# A nanobody against dCTP deaminase

The nanobody in this study covers a patch of strands and loops on dCTP deaminase from Catalimonadaceae, where charged side chains lie among aromatic rings and a proline. All structures and outcomes here come from computation and, though plausible, have not been checked by experiment.

Target sequence: MILSGKSIEAKLGKDIIIEPFRKEQLNPNSYNLRLHEDLLIYDKQVLDMKTENTAQKITIPEEGLLLEKDKLYLGRTLEFTETHNYVPMLEGRSSIGRLGLFVHITAGFGDVGFSGFWTLEMFCVQPIRIYAGVEICQIFYHSIEGVYEAYHSKKYQHNKGIQPSMLYKDFEK

Starting nanobody: EVQLVESGGGLVQAGESLRLSCAASGSIKGILSMGWYRQPPGKQREGVAAINYDGSTIYAESVKGRFAISKANAKNTVYLQMNSLRPEDTAVYYCKVIDDEGLYWGQGTQVTVSS

Residues are numbered sequentially along each chain, without an antibody numbering scheme. The target presents Glu19, Arg76 and Phe80 on strands, and Gly13, Asp15, Pro20, Phe21, His36 and Phe117 in loops. Each mutant is compared with the parent sequence, the best design up to that point.

## L32M + L103I

Binder Leu32 in CDR1 rests against target Phe117, and Leu103 in CDR3 against target Phe80. Replacing both gives a large predicted loss. The mutant cannot be placed reliably on the target. Both new residues are hydrophobic, so shape may matter, but either could be responsible.

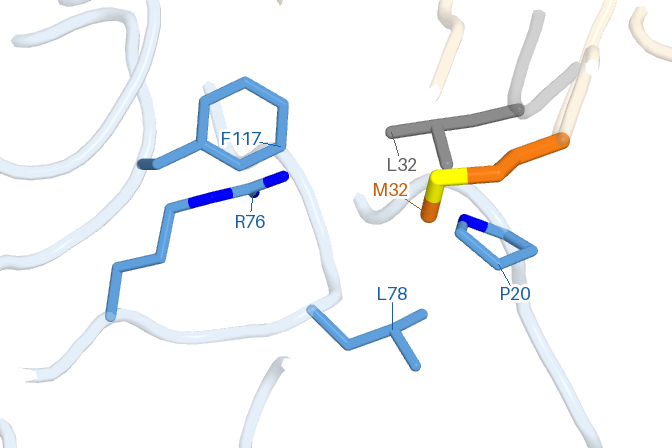
L32M near target Pro20, Arg76, Leu78 and Phe117, with the old side chain gray, the new one orange and target residues blue. Here and below, any dashes link polar atoms that lie close in one sampled model; a bond that most other predictions lack is treated as absent in the text.

## E101G + L103I

In CDR3, Glu101 grazes target Phe117, Asn159 and Lys160, while Leu103 meets Phe80. This mutant is predicted to bind worse, and its position is uncertain. Glycine may loosen the loop, or isoleucine, common to both mutants so far, may fit poorly.

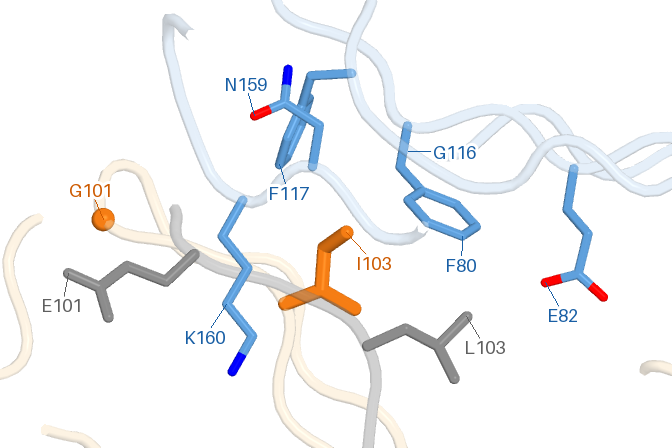
E101G and L103I near target Phe80, Phe117, Asn159 and Lys160.

## I98E + D100Q

CDR3 Ile98 lies against target Glu19 and Phe80. Its neighbor Asp100 hydrogen-bonds to target His36 and, through backbone, to Arg76. The predicted loss is large, and no dependable arrangement emerges. A carboxylate at 98 would plausibly be repelled by Glu19, although glutamine at 100 may also contribute.

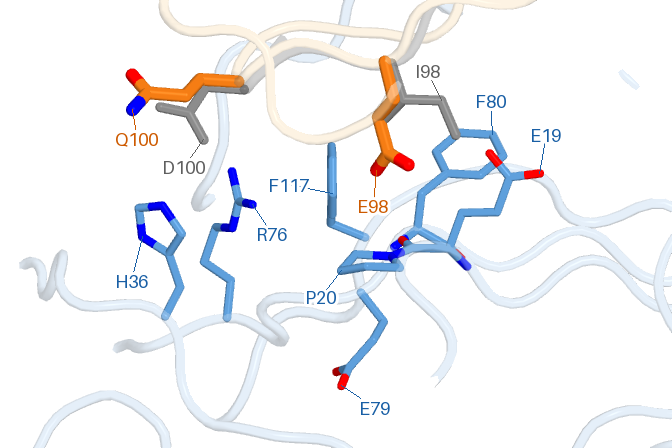
I98E and D100Q, laid onto the parent's pose, near target Glu19, His36, Arg76 and Phe80.

## N52I + Y104H

Asn52 in CDR2 touches target Pro20, while Tyr104 in CDR3 has no lasting contact with the target. The pair brings a predicted loss and leaves the docking unresolved. Isoleucine removes a polar amide from the interface, but an indirect effect of His104 is also possible.

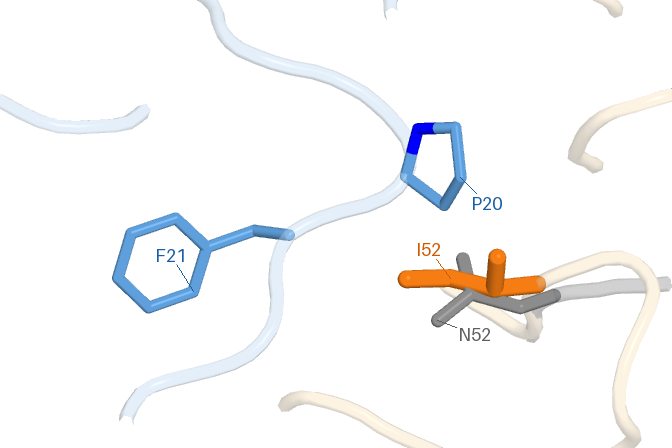
N52I, laid onto the parent's pose, beside target Pro20 and Phe21.

## L32Y + S33F

These changes put aromatic rings in CDR1, where Leu32 meets target Phe117 and Ser33 just reaches target Glu19. The mutant is predicted to bind much worse. It has no trustworthy placement, and two large adjacent rings may crowd the interface.

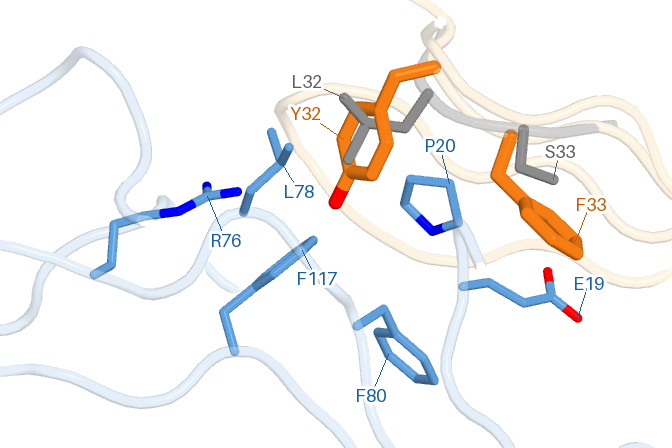
L32Y and S33F, laid onto the parent's pose, near target Glu19, Pro20, Leu78 and Phe117.

## Y53D

CDR2 Tyr53 brushes target Pro20, Arg34 and Leu78. Aspartate here gives a large predicted gain, and the mutant becomes the parent sequence.

Asp53 makes no steady contact, but the nanobody shifts. Lys96, already in a salt bridge with target Glu19, now also lies against it. Ile98 trades target Phe80 for Pro20, Asn52 leaves Pro20, and Asp100's hydrogen bond to His36 becomes a backbone one. Removing a bulky, poorly engaged ring may let the binder settle better.

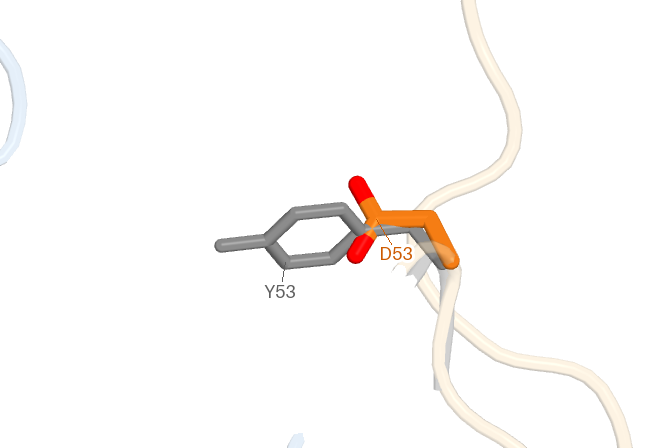
Y53D, with the old binder laid onto the new pose and no target residue close enough to be drawn.

## S33H + L103P

Ser33 now skims target Glu19 and Pro20, and Leu103 still meets Phe80. The mutant is predicted to bind better, so both changes are carried forward.

His33 fits against Glu19 and Pro20, and Pro103 keeps the Phe80 contact. Binder Asn52, Ile98 and Asp100 recover the contacts lost in the shift, giving up the substitutes, and Glu101 is no longer near the like-charged target Asp38. Histidine may fill space and proline may stiffen CDR3, but their shares are unknown.

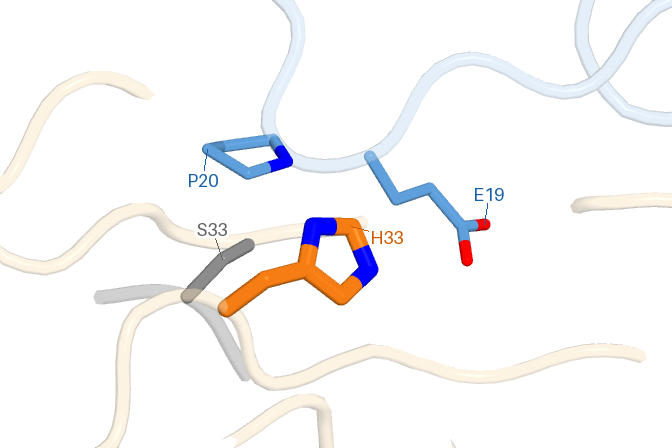
S33H beside target Glu19 and Pro20.

## L32I

Binder Leu32 now sits against target Pro20 and Leu78. With isoleucine, predicted binding is essentially unchanged, and leucine stays. Ile32 keeps only Pro20, suggesting that the Leu78 contact is dispensable.

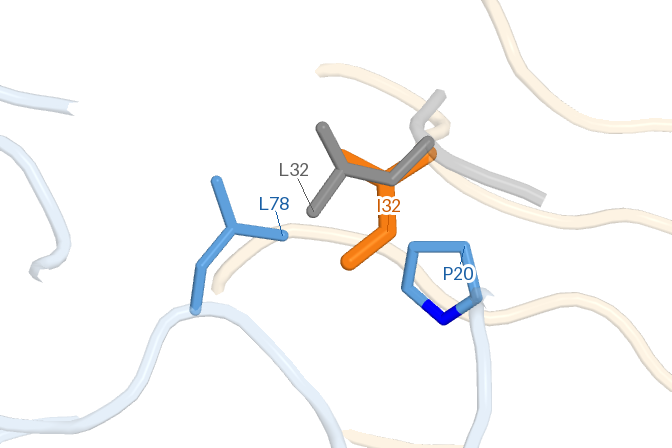
L32I beside target Pro20 and Leu78.

## G30R + I98V

Gly30 in CDR1 has no regular partner, and Ile98 contacts target Phe80 and Phe117. The result is a predicted gain, and both changes enter the parent sequence.

Arg30 forms a salt bridge with target Glu37, while the smaller Val98 lies against Glu19. Binder Tyr37 loses its packing with Glu19, and Glu46 its salt bridge with target Lys14. The new charge pair is an appealing explanation, although valine's part cannot be separated from it.

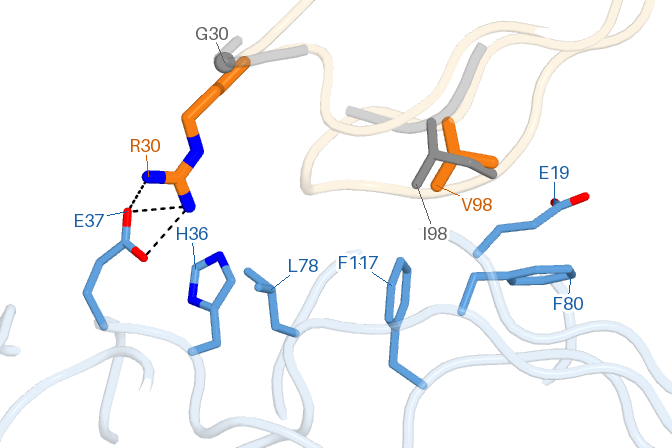
G30R and I98V near target Glu19, Glu37, Phe80 and Phe117.

## H33S + E101Y

His33 touches target Glu19 and Pro20, while Glu101 is only loosely associated with Phe117, Asn159 and Lys160. Predicted binding stays level, and the parent sequence is retained. Ser33 keeps Pro20, and Tyr101 makes only glancing contacts. Unless the effects cancel, neither original side chain seems essential.

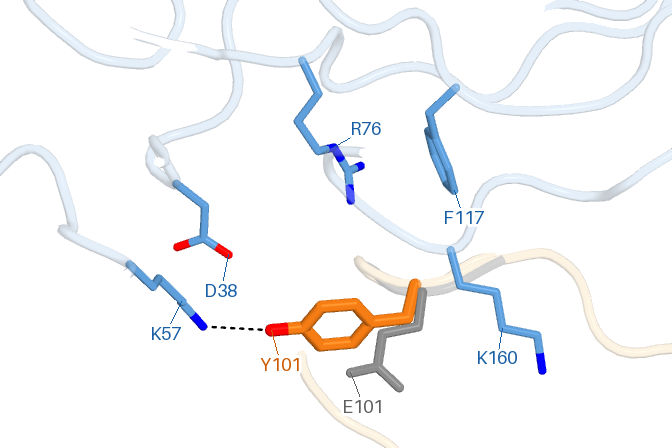
E101Y near target Asp38, Lys57, Arg76, Phe117 and Lys160.

## I58V

CDR2 Ile58 leans on target Phe21. Shortening it makes no appreciable difference to predicted binding, and isoleucine remains. Val58 scarcely reaches the ring, so close packing here probably adds little.

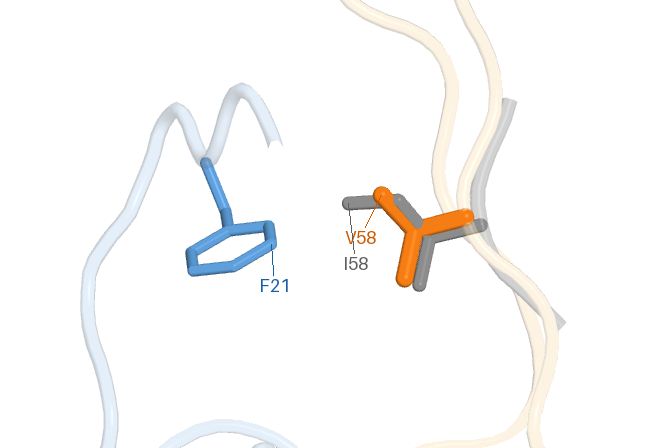
I58V beside target Phe21.

## G102A

Gly102 in CDR3 lightly touches target Phe117. Alanine is predicted to bind about as well and is not adopted. It contacts target Lys160, suggesting room for a methyl group but little reward for it.

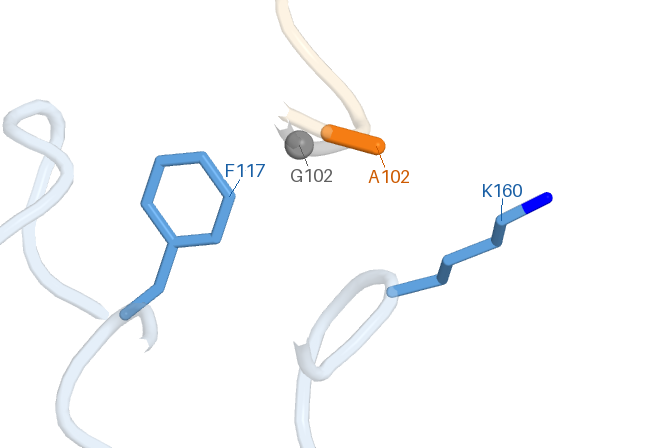
G102A near target Phe117 and Lys160.

## N52A + D100E

Asn52 contacts target Pro20 and hydrogen-bonds to the Phe21 backbone. Asp100 rests against and hydrogen-bonds to His36, makes a backbone bond with Arg76, and lies near the like-charged Glu37. Changing both brings a predicted loss.

Ala52 loses the hydrogen bond and nearly leaves Pro20. Glu100 loses His36 but stays near Glu37 and Arg76. Binder Gln44 also loses its bond to target Asp15, and binder Asp54 approaches the acidic target Glu24. These polar contacts probably need side chains of the right length and chemistry.

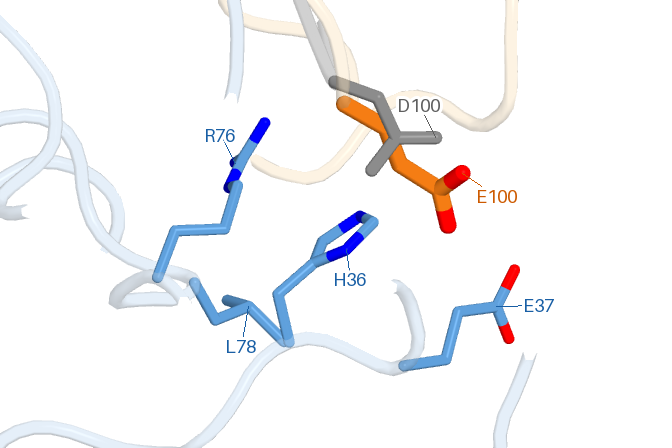
D100E near target His36, Glu37, Arg76 and Leu78.

## H33S + I58R

His33 meets target Glu19 and Pro20, and Ile58 meets Phe21. There is no clear predicted gain or loss, so the parent sequence stands. Ser33 again keeps Pro20, while Arg58 lies along target Leu12 and Phe21, perhaps using its aliphatic stem in place of isoleucine.

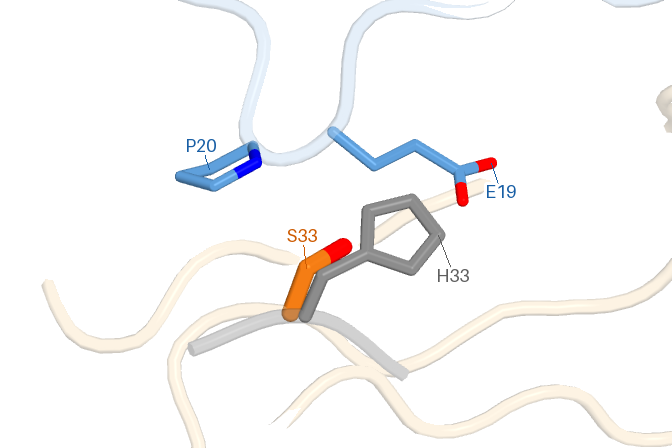
H33S beside target Glu19 and Pro20.

## H33I + P103A

In the parent sequence, His33 covers target Glu19 and Pro20, and Pro103 touches Phe80. This mutant is predicted to bind far worse. Both new residues keep the same partners, so the contacts do not explain the result. Isoleucine may suit the nearby carboxylate less than serine or histidine does, or alanine may relax the loop.

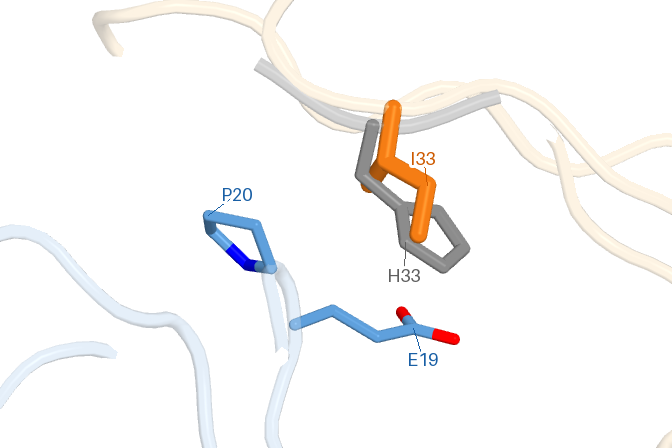
H33I beside target Glu19 and Pro20.

## K96G + P103L

CDR3 Lys96 lies against target Glu19 and forms a salt bridge with it, while Pro103 meets Phe80. A large predicted loss follows. Gly96 loses steady contact, Leu103 keeps Phe80, and binder Tyr37 moves against Glu19. Since leucine served in earlier parents, the missing salt bridge is the likelier cause, though losing proline may also matter.

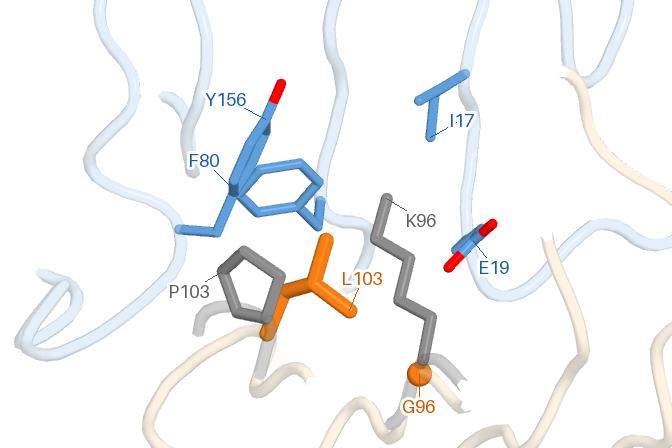
K96G and P103L near target Ile17, Glu19, Phe80 and Tyr156.

## What the target asks of a binder

The best design carries G30R + S33H + Y53D + I98V + L103P. It has a confidently modelled interface and is predicted to bind far better than the starting nanobody.

Final nanobody: EVQLVESGGGLVQAGESLRLSCAASGSIKRILHMGWYRQPPGKQREGVAAINDDGSTIYAESVKGRFAISKANAKNTVYLQMNSLRPEDTAVYYCKVVDDEGPYWGQGTQVTVSS

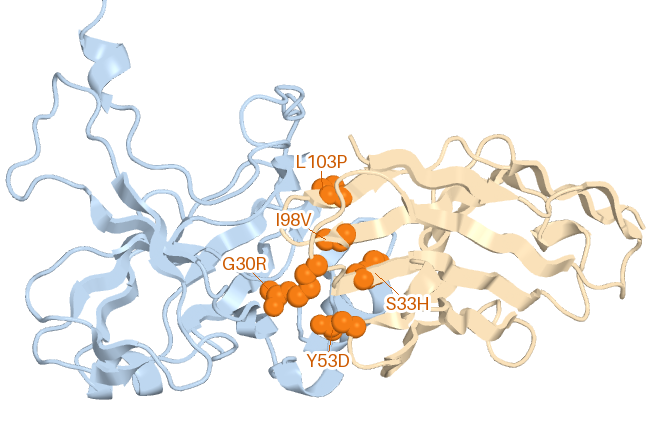
The final complex, with the target pale blue, the binder pale orange and the side chains that differ from the start as orange spheres.

The predictions favor positive partners for the target's acids: binder Lys96 for Glu19 and, less certainly, Arg30 for Glu37. They also favor short polar side chains, Asn52 for the target's Phe21 backbone and Asp100 for His36. In the framework, binder Tyr37, Gln44 and Gly47 hydrogen-bond to target Glu19, Asp15 and Gly13, respectively, though these positions remain untested.

Compact residues suit the nonpolar contacts: leucine or isoleucine at 32 against target Pro20, valine at 98, and proline at 103 against Phe80. Position 33 accepts histidine or serine, and 58, 101 and 102 appear tolerant. The clearest single preference is aspartate over tyrosine at 53.

The predictions argue against paired aromatic rings at 32 and 33, an acid at 98, isoleucine at 33 or 103, and removal of Lys96, Asn52 or Asp100. Each warning comes from paired changes, so the blame on any one residue remains an inference.